Shaping a nanobody against a YgiT-type zinc finger protein

The starting design is a nanobody of 123 residues that uses all three CDR loops to meet its target, a bacterial YgiT-type zinc finger domain-containing protein. Structures here are computed rather than measured, and every effect rests on a prediction model's assessment of the interface.

Target sequence: MMTQCYFCKGKVMRQKVKVDFRWGTKLKVIESVPAGVCQQCGEKYFDSAVYKAMEKLASSRAKPAARLTVDVMKFKMGGAQ

Starting nanobody, numbered sequentially rather than by an antibody scheme: QVQLVESGGGLVQAGGSLRLSCAASGSIFSISEAGWYRQAPGKERELVAAINSYGSTEYADSVKGRFTISRDNAKNTVYLQMNSLKPEDTAVYYCNFHVAASVGDFVRLGEYWGKGTPVTVSS

The predicted pose of the binder on its target:
């Protein structure tokens, strides 16, 4: 189990995280995913079996726990506000 | 670290064909999704085609029937076969990969973009 961050050397702790998982042109939000999370830089690490489970869940026809509405915004540099 | 390299662009006459390639290098556990986007001058970048790790594909309406996306997982490479090209297809084409990159015995998720390959379709 990883205890030190691969990039910044900070402490890594096991946490449940929410993952924004890209699947086709869709965004799937997968909650309660076990991960190692660096307490210094926030980098997240997953077991390969956990990653494969995310892929399988994203491809499944299982009823989602919830549906989210997500605004798609176009960036503009501020004008006359 | 993962790097993407596109190739296969260039100048072609209308009605012609091109095949774009995008190869990923680095410590890769899996590519969950790959796609091609394009950006014409003065326009927003738009999705052209996408393919997931299970082989399911999606296409922009403007390219359906003319373009085919495919992947070779052994080579970490994704292709875009572009047939019956039109001047409206003129753009810089970018590949995009969503990758589970290997880090020791673990993976981290990342999104990577190529630098772009120009395609010009002359009338």
């Amino acid at each position: 189990m990883m205890t030190q961050c691969y990039f910044c050397k900070g402490k890594v702790m096991r946490q449940k995280v929410k993952v924004d998982f890209r699947w086709g042109t869709k965004l799937k939000v997968i909650e309660s995913v076990p991960a190692g999370v660096c307490q210094q830089c926030g980098e997240k690490y997953f077991d390969s079996a956990v990653y494969k489970a995310m892929e399988k869940l994203a491809s499944s026809r299982a009823k989602p726990a919830a549906r989210l509405t997500v605004d798609v915004m176009k960036f503009k540099m501020g004008g006359a506000q | 670290q993962v790097q993407l390299v596109e190739s296969g662009g260039g100048l072609v006459q209308a009605g012609g064909s091109l095949r774009l390639s995008c190869a990923a290098s680095g410590s890769i556990f899996s590519i969950s999704e790959a796609g091609w986007y394009r950006q014409a001058p003065g326009k927003e970048r738009e999705l052209v085609a996408a393919i997931n790790s299970y082989g399911s594909t999606e296409y922009a309406d403007s390219v359906k029937g003319r373009f085919t996306i495919s992947r070779d997982n052994a080579k970490n490479t994704v292709y875009l076969q572009m047939n019956s090209l039109k001047p409206e297809d003129t753009a810089v084409y970018y590949c995009n990969f969503h990758v589970a990159a290997s880090v020791g015995d673990f993976v981290r998720l990342g999104e990577y973009w190529g630098k772009g390959t120009p395609v010009t379709v002359s009338s």

CDR1 lies against a target helix, with its F29 resting on S48, Y51 and K52. CDR2 reaches the target's W23, T25, E55 and S59. In CDR3, V107 pairs backbone to backbone with target F46, and R108 forms a salt bridge with target E43. Each variant alters the nanobody and is compared with the parent sequence, the best design so far.

The first substitution, Y54→G in CDR2, leaves predicted binding about the same. The tyrosine leans on target S59, while glycine makes no lasting contact, so that interaction seems to add little.

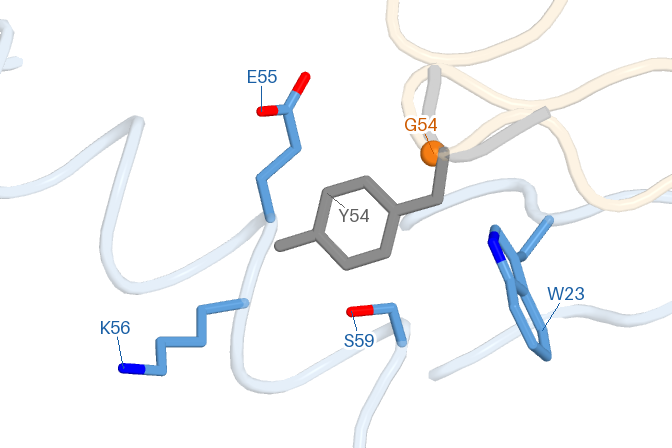
Y54→G near target W23, E55 and S59, with the old side chain in gray, the new one in orange and target residues in blue. Dashes in these pictures mark polar contacts in a single prediction; the text counts only contacts that most of the models share.

Combining N52→K, F106→L and L109→V is expected to hurt badly, and the model cannot place this variant reliably. In the parent sequence, N52 touches target W23, F106 covers target M1, M2, F46 and D47, and L109 sits against target F46 and Y51. The blame cannot be divided among the three.

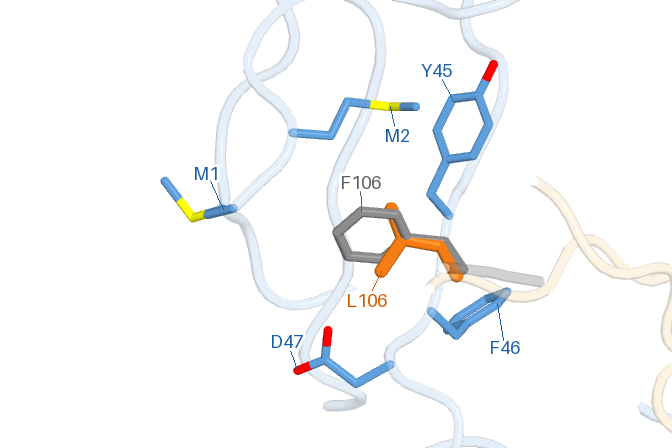
F106→L beside target M1, M2, F46 and D47.

With Y54→K and F106→Y, predicted binding hardly moves. The lysine lies against target W23 instead of S59. The tyrosine keeps the phenylalanine's partners and adds a hydrogen bond to the backbone of target M2, while the nanobody's S30 loses its bond to target E55.

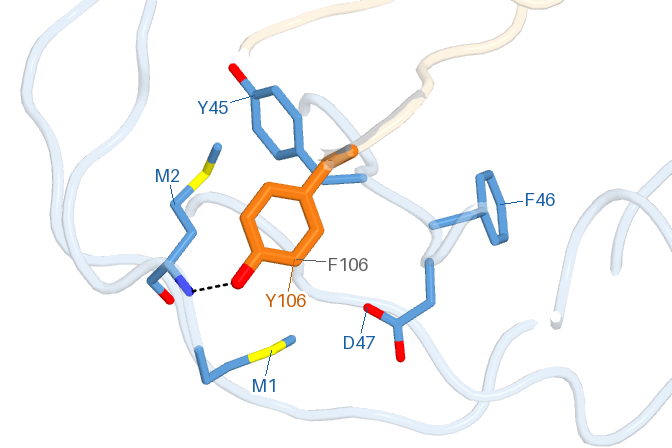
F106→Y beside target M1, M2, F46 and D47.

Y54→A performs on a par with the parent sequence in silico. Alanine gives up target S59 and only grazes W23, another sign that this position tolerates very different side chains.

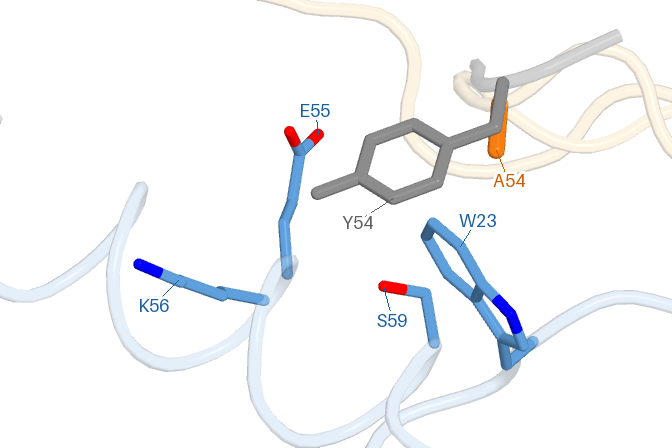
Y54→A near target W23, E55 and S59.

A variant with F29→S and E33→Y in CDR1 is predicted to bind far worse. No dependable complex emerges. It removes both the ring lying on the target helix and the glutamate that hydrogen-bonds to the backbone of target G24.

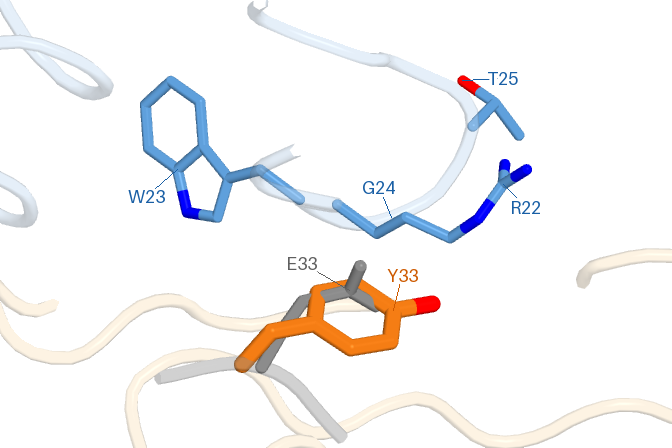
E33→Y near target R22, W23 and G24.

F106→H makes no real difference to predicted binding. Histidine keeps the same neighbors and hydrogen-bonds to target D47, though the nanobody's R108 loses some contact with target E43. As with tyrosine, a new polar bond here brings no evident gain.

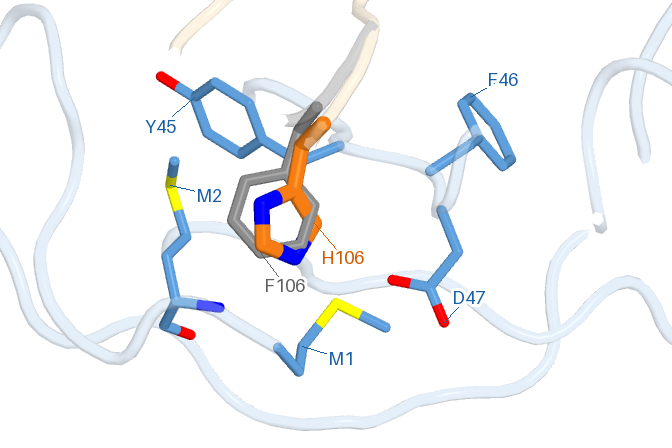
F106→H beside target M1, M2, F46 and D47.

Together, S30→R, S53→E and F106→V underperform severely in silico, leaving the binding position uncertain. Both serines originally hydrogen-bond to target E55. A glutamate at 53 could repel that acid, but the other substitutions may also contribute.

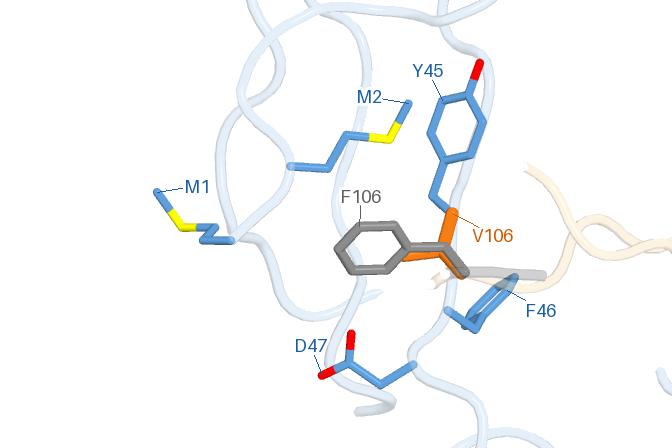
F106→V beside target M1, M2, F46 and D47.

On its own, E33→Y is predicted to bind better. It trades the hydrogen bond to target G24 for packing against R22 and G24, plausibly because a flat ring fits along an arginine side chain. This points to F29→S as the likely problem in the earlier pair. The parent sequence now carries Y33.

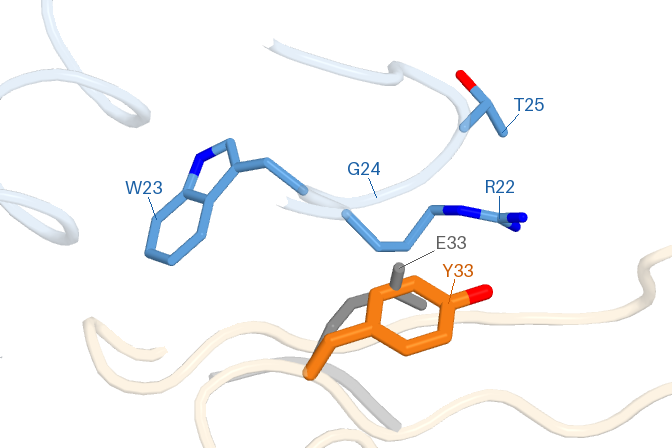
E33→Y near target R22, W23 and G24.

Predicted binding is much weaker with S53→G, E58→D and A100→V, and the model finds no convincing arrangement. Glycine drops the hydroxyl that bonds to target E55, aspartate shortens the reach toward target T25, and valine adds bulk against target Y51. Any of these could be responsible.

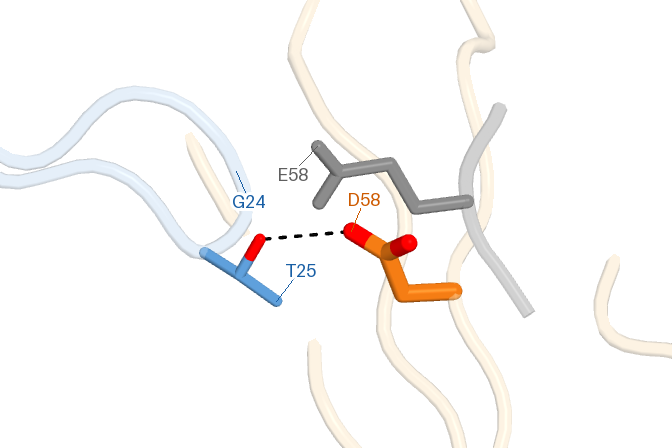
E58→D near target G24 and T25.

The pair F29→N and V107→Y is expected to hurt considerably. Asparagine loses the phenylalanine's hold on the target helix. Tyrosine keeps the backbone bond to target F46, but its side chain lies on S48 and Y51 instead of F46 and Y51. The nanobody's F106 also slips off target F46 and D47.

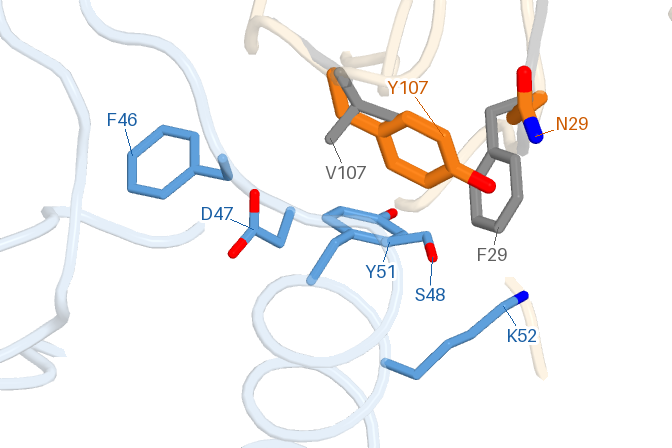
V107→Y and F29→N around target F46, S48, Y51 and K52.

N52→Q, E58→G and L109→A together fall far below the parent sequence in silico. With no trustworthy structure, only the old contacts offer clues: the variant alters the partner of target W23, removes the side chain reaching T25, and shrinks the leucine covering F46 and Y51.

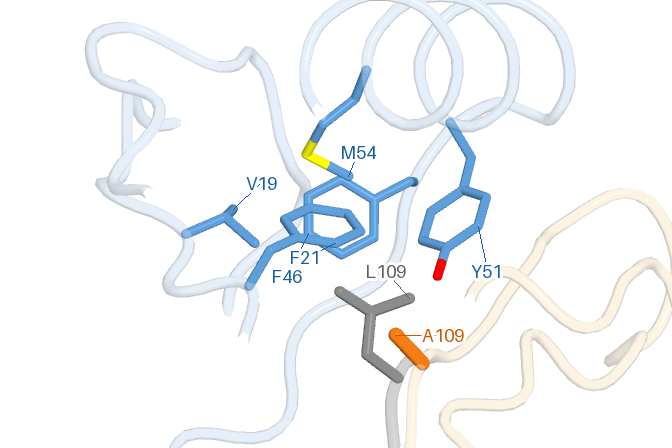
L109→A near target F21, F46 and Y51.

V107→D alone is predicted to bind far worse, and the model no longer settles on a complex. Valine sits against the rings of target F46 and Y51. An aspartate would probably pay heavily for shedding water there, and it is also less suited to strand-like backbone pairing.

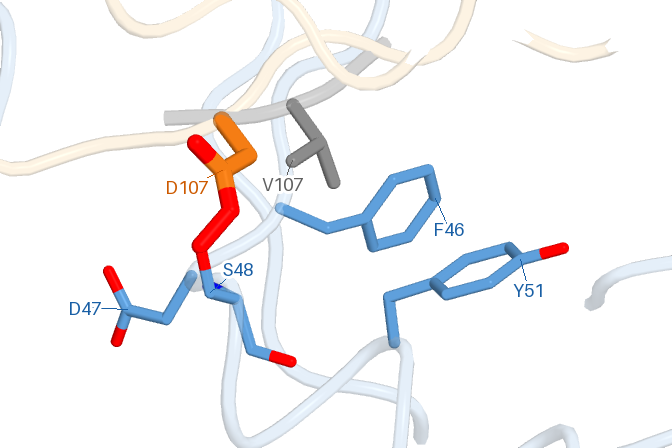
V107→D near target F46, D47 and Y51.

For V103→I, F106→L and V107→R, predicted binding is weaker. Isoleucine adds target F7 to its contacts with Y6 and Y45, while leucine touches only target M2 and Y45. Arginine keeps the backbone pairing and hydrogen-bonds to target S48 but, like tyrosine, stops packing against F46. That shared loss may matter, although neither substitution is tested alone.

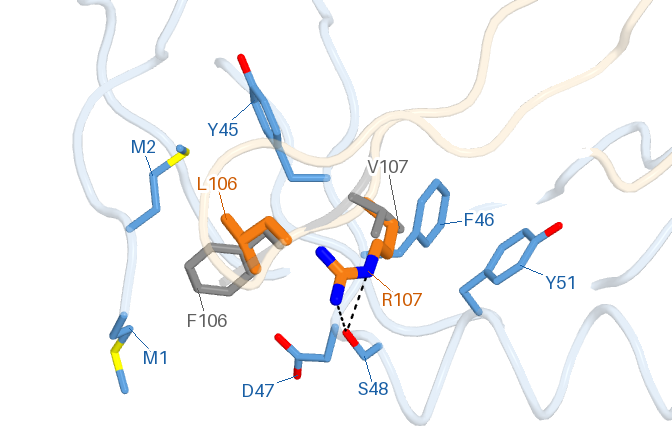
V107→R and F106→L around target M2, Y45, F46, S48 and Y51.

A variant with Y33→S and Y54→A outperforms the parent sequence in silico. Serine touches target W23 and G24 and hydrogen-bonds to the G24 backbone, while alanine keeps W23 and lets go of S59. The nanobody's S32 now meets target F21 and bonds to the backbone at R22 and G24. Since Y54→A was neutral earlier, the likelier cause is the small serine letting CDR1 settle closer. Both substitutions are carried forward.

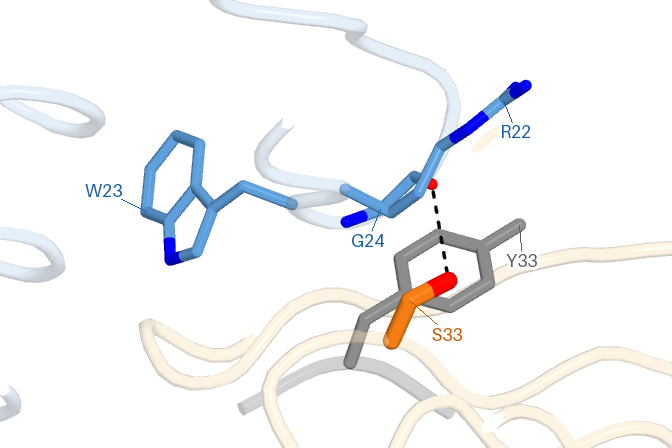
Y33→S near target R22, W23 and G24.

Next, S33→K makes predicted binding much weaker. Lysine touches only target G24, the nanobody's S32 loses its bonds to the target backbone, and its S53 loses a bond to target W23. Size alone is an unlikely explanation, given how tyrosine fared, so a positive charge near target R22 may be part of the trouble.

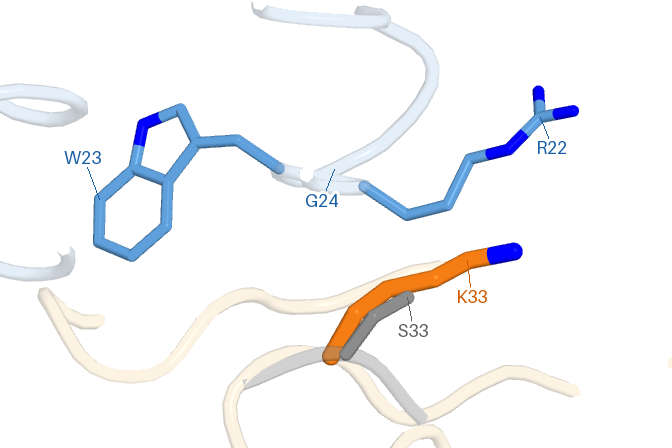
S33→K near target R22, W23 and G24.

L109→N underperforms in silico. Asparagine stays against target Y51 and hydrogen-bonds to it, but loses F46. CDR1 rearranges too, with its S32 trading bonds to target R22 and G24 for Y51 and E55. The new polar contacts apparently fail to replace leucine's hydrophobic cover.

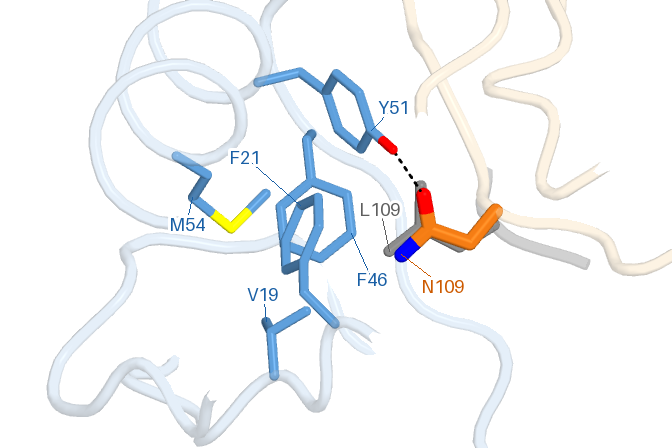
L109→N near target F21, F46 and Y51.

A100→F is expected to hurt greatly, and the computed placement becomes unreliable. Alanine already sits directly against target Y51, so there is probably no room for a ring.

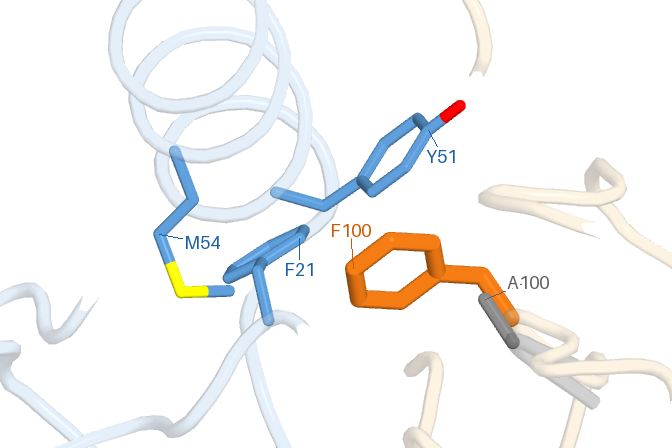
A100→F near target F21, Y51 and M54.

With S32→F, A101→V and F106→G, the nanobody is predicted to bind better. The new phenylalanine gives up serine's hydrogen bonds and lies against target F21 and W23. Position 101 has no persistent target contact before or after, and glycine 106 only brushes target F46 and S48. Elsewhere, the nanobody's E58 gains a salt bridge to target K26 and its V103 gains target Y45, while its S33 and S53 lose some contact. Aromatic packing at 32 is a plausible explanation, but no variant isolates it. All three substitutions are kept.

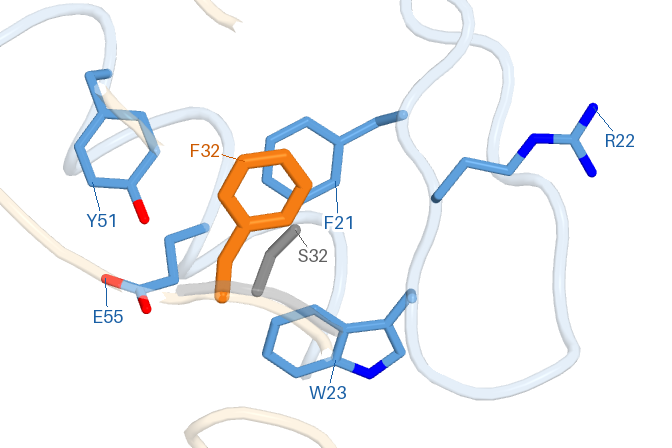
S32→F near target F21, R22 and W23.

This is the best design overall. It differs from the start by S32→F, E33→S, Y54→A, A101→V and F106→G, and is predicted to bind far better, with a confidently modelled interface.

Final sequence: QVQLVESGGGLVQAGGSLRLSCAASGSIFSIFSAGWYRQAPGKERELVAAINSAGSTEYADSVKGRFTISRDNAKNTVYLQMNSLKPEDTAVYYCNFHVAVSVGDGVRLGEYWGKGTPVTVSS

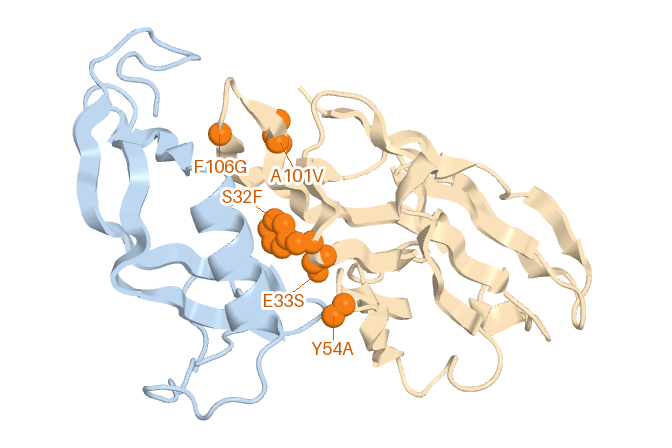
The final complex, with the target in pale blue, the nanobody in pale orange and the side chains that differ from the start as orange spheres.

The predictions favor a binder that covers this target's aromatic residues with well-fitted hydrophobic side chains. Around target F46 and Y51, that means valine at nanobody position 107 with its backbone pairing, leucine at 109, a small alanine at 100 and, on less direct evidence, phenylalanine at 29. At target F21 through G24, the best combination is an aromatic ring at 32 beside a serine at 33. The nanobody's E58 and R108 supply salt bridges to target K26 and E43, though neither is tested alone.

Positions 54 and 106 appear to have latitude, with the caveat that every variant containing leucine or valine at 106 underperforms in silico alongside other substitutions. The predictions argue against charge at 107, lysine at 33, bulk at 100, and trading the hydrophobic side chains at 29 or 109 for polar ones.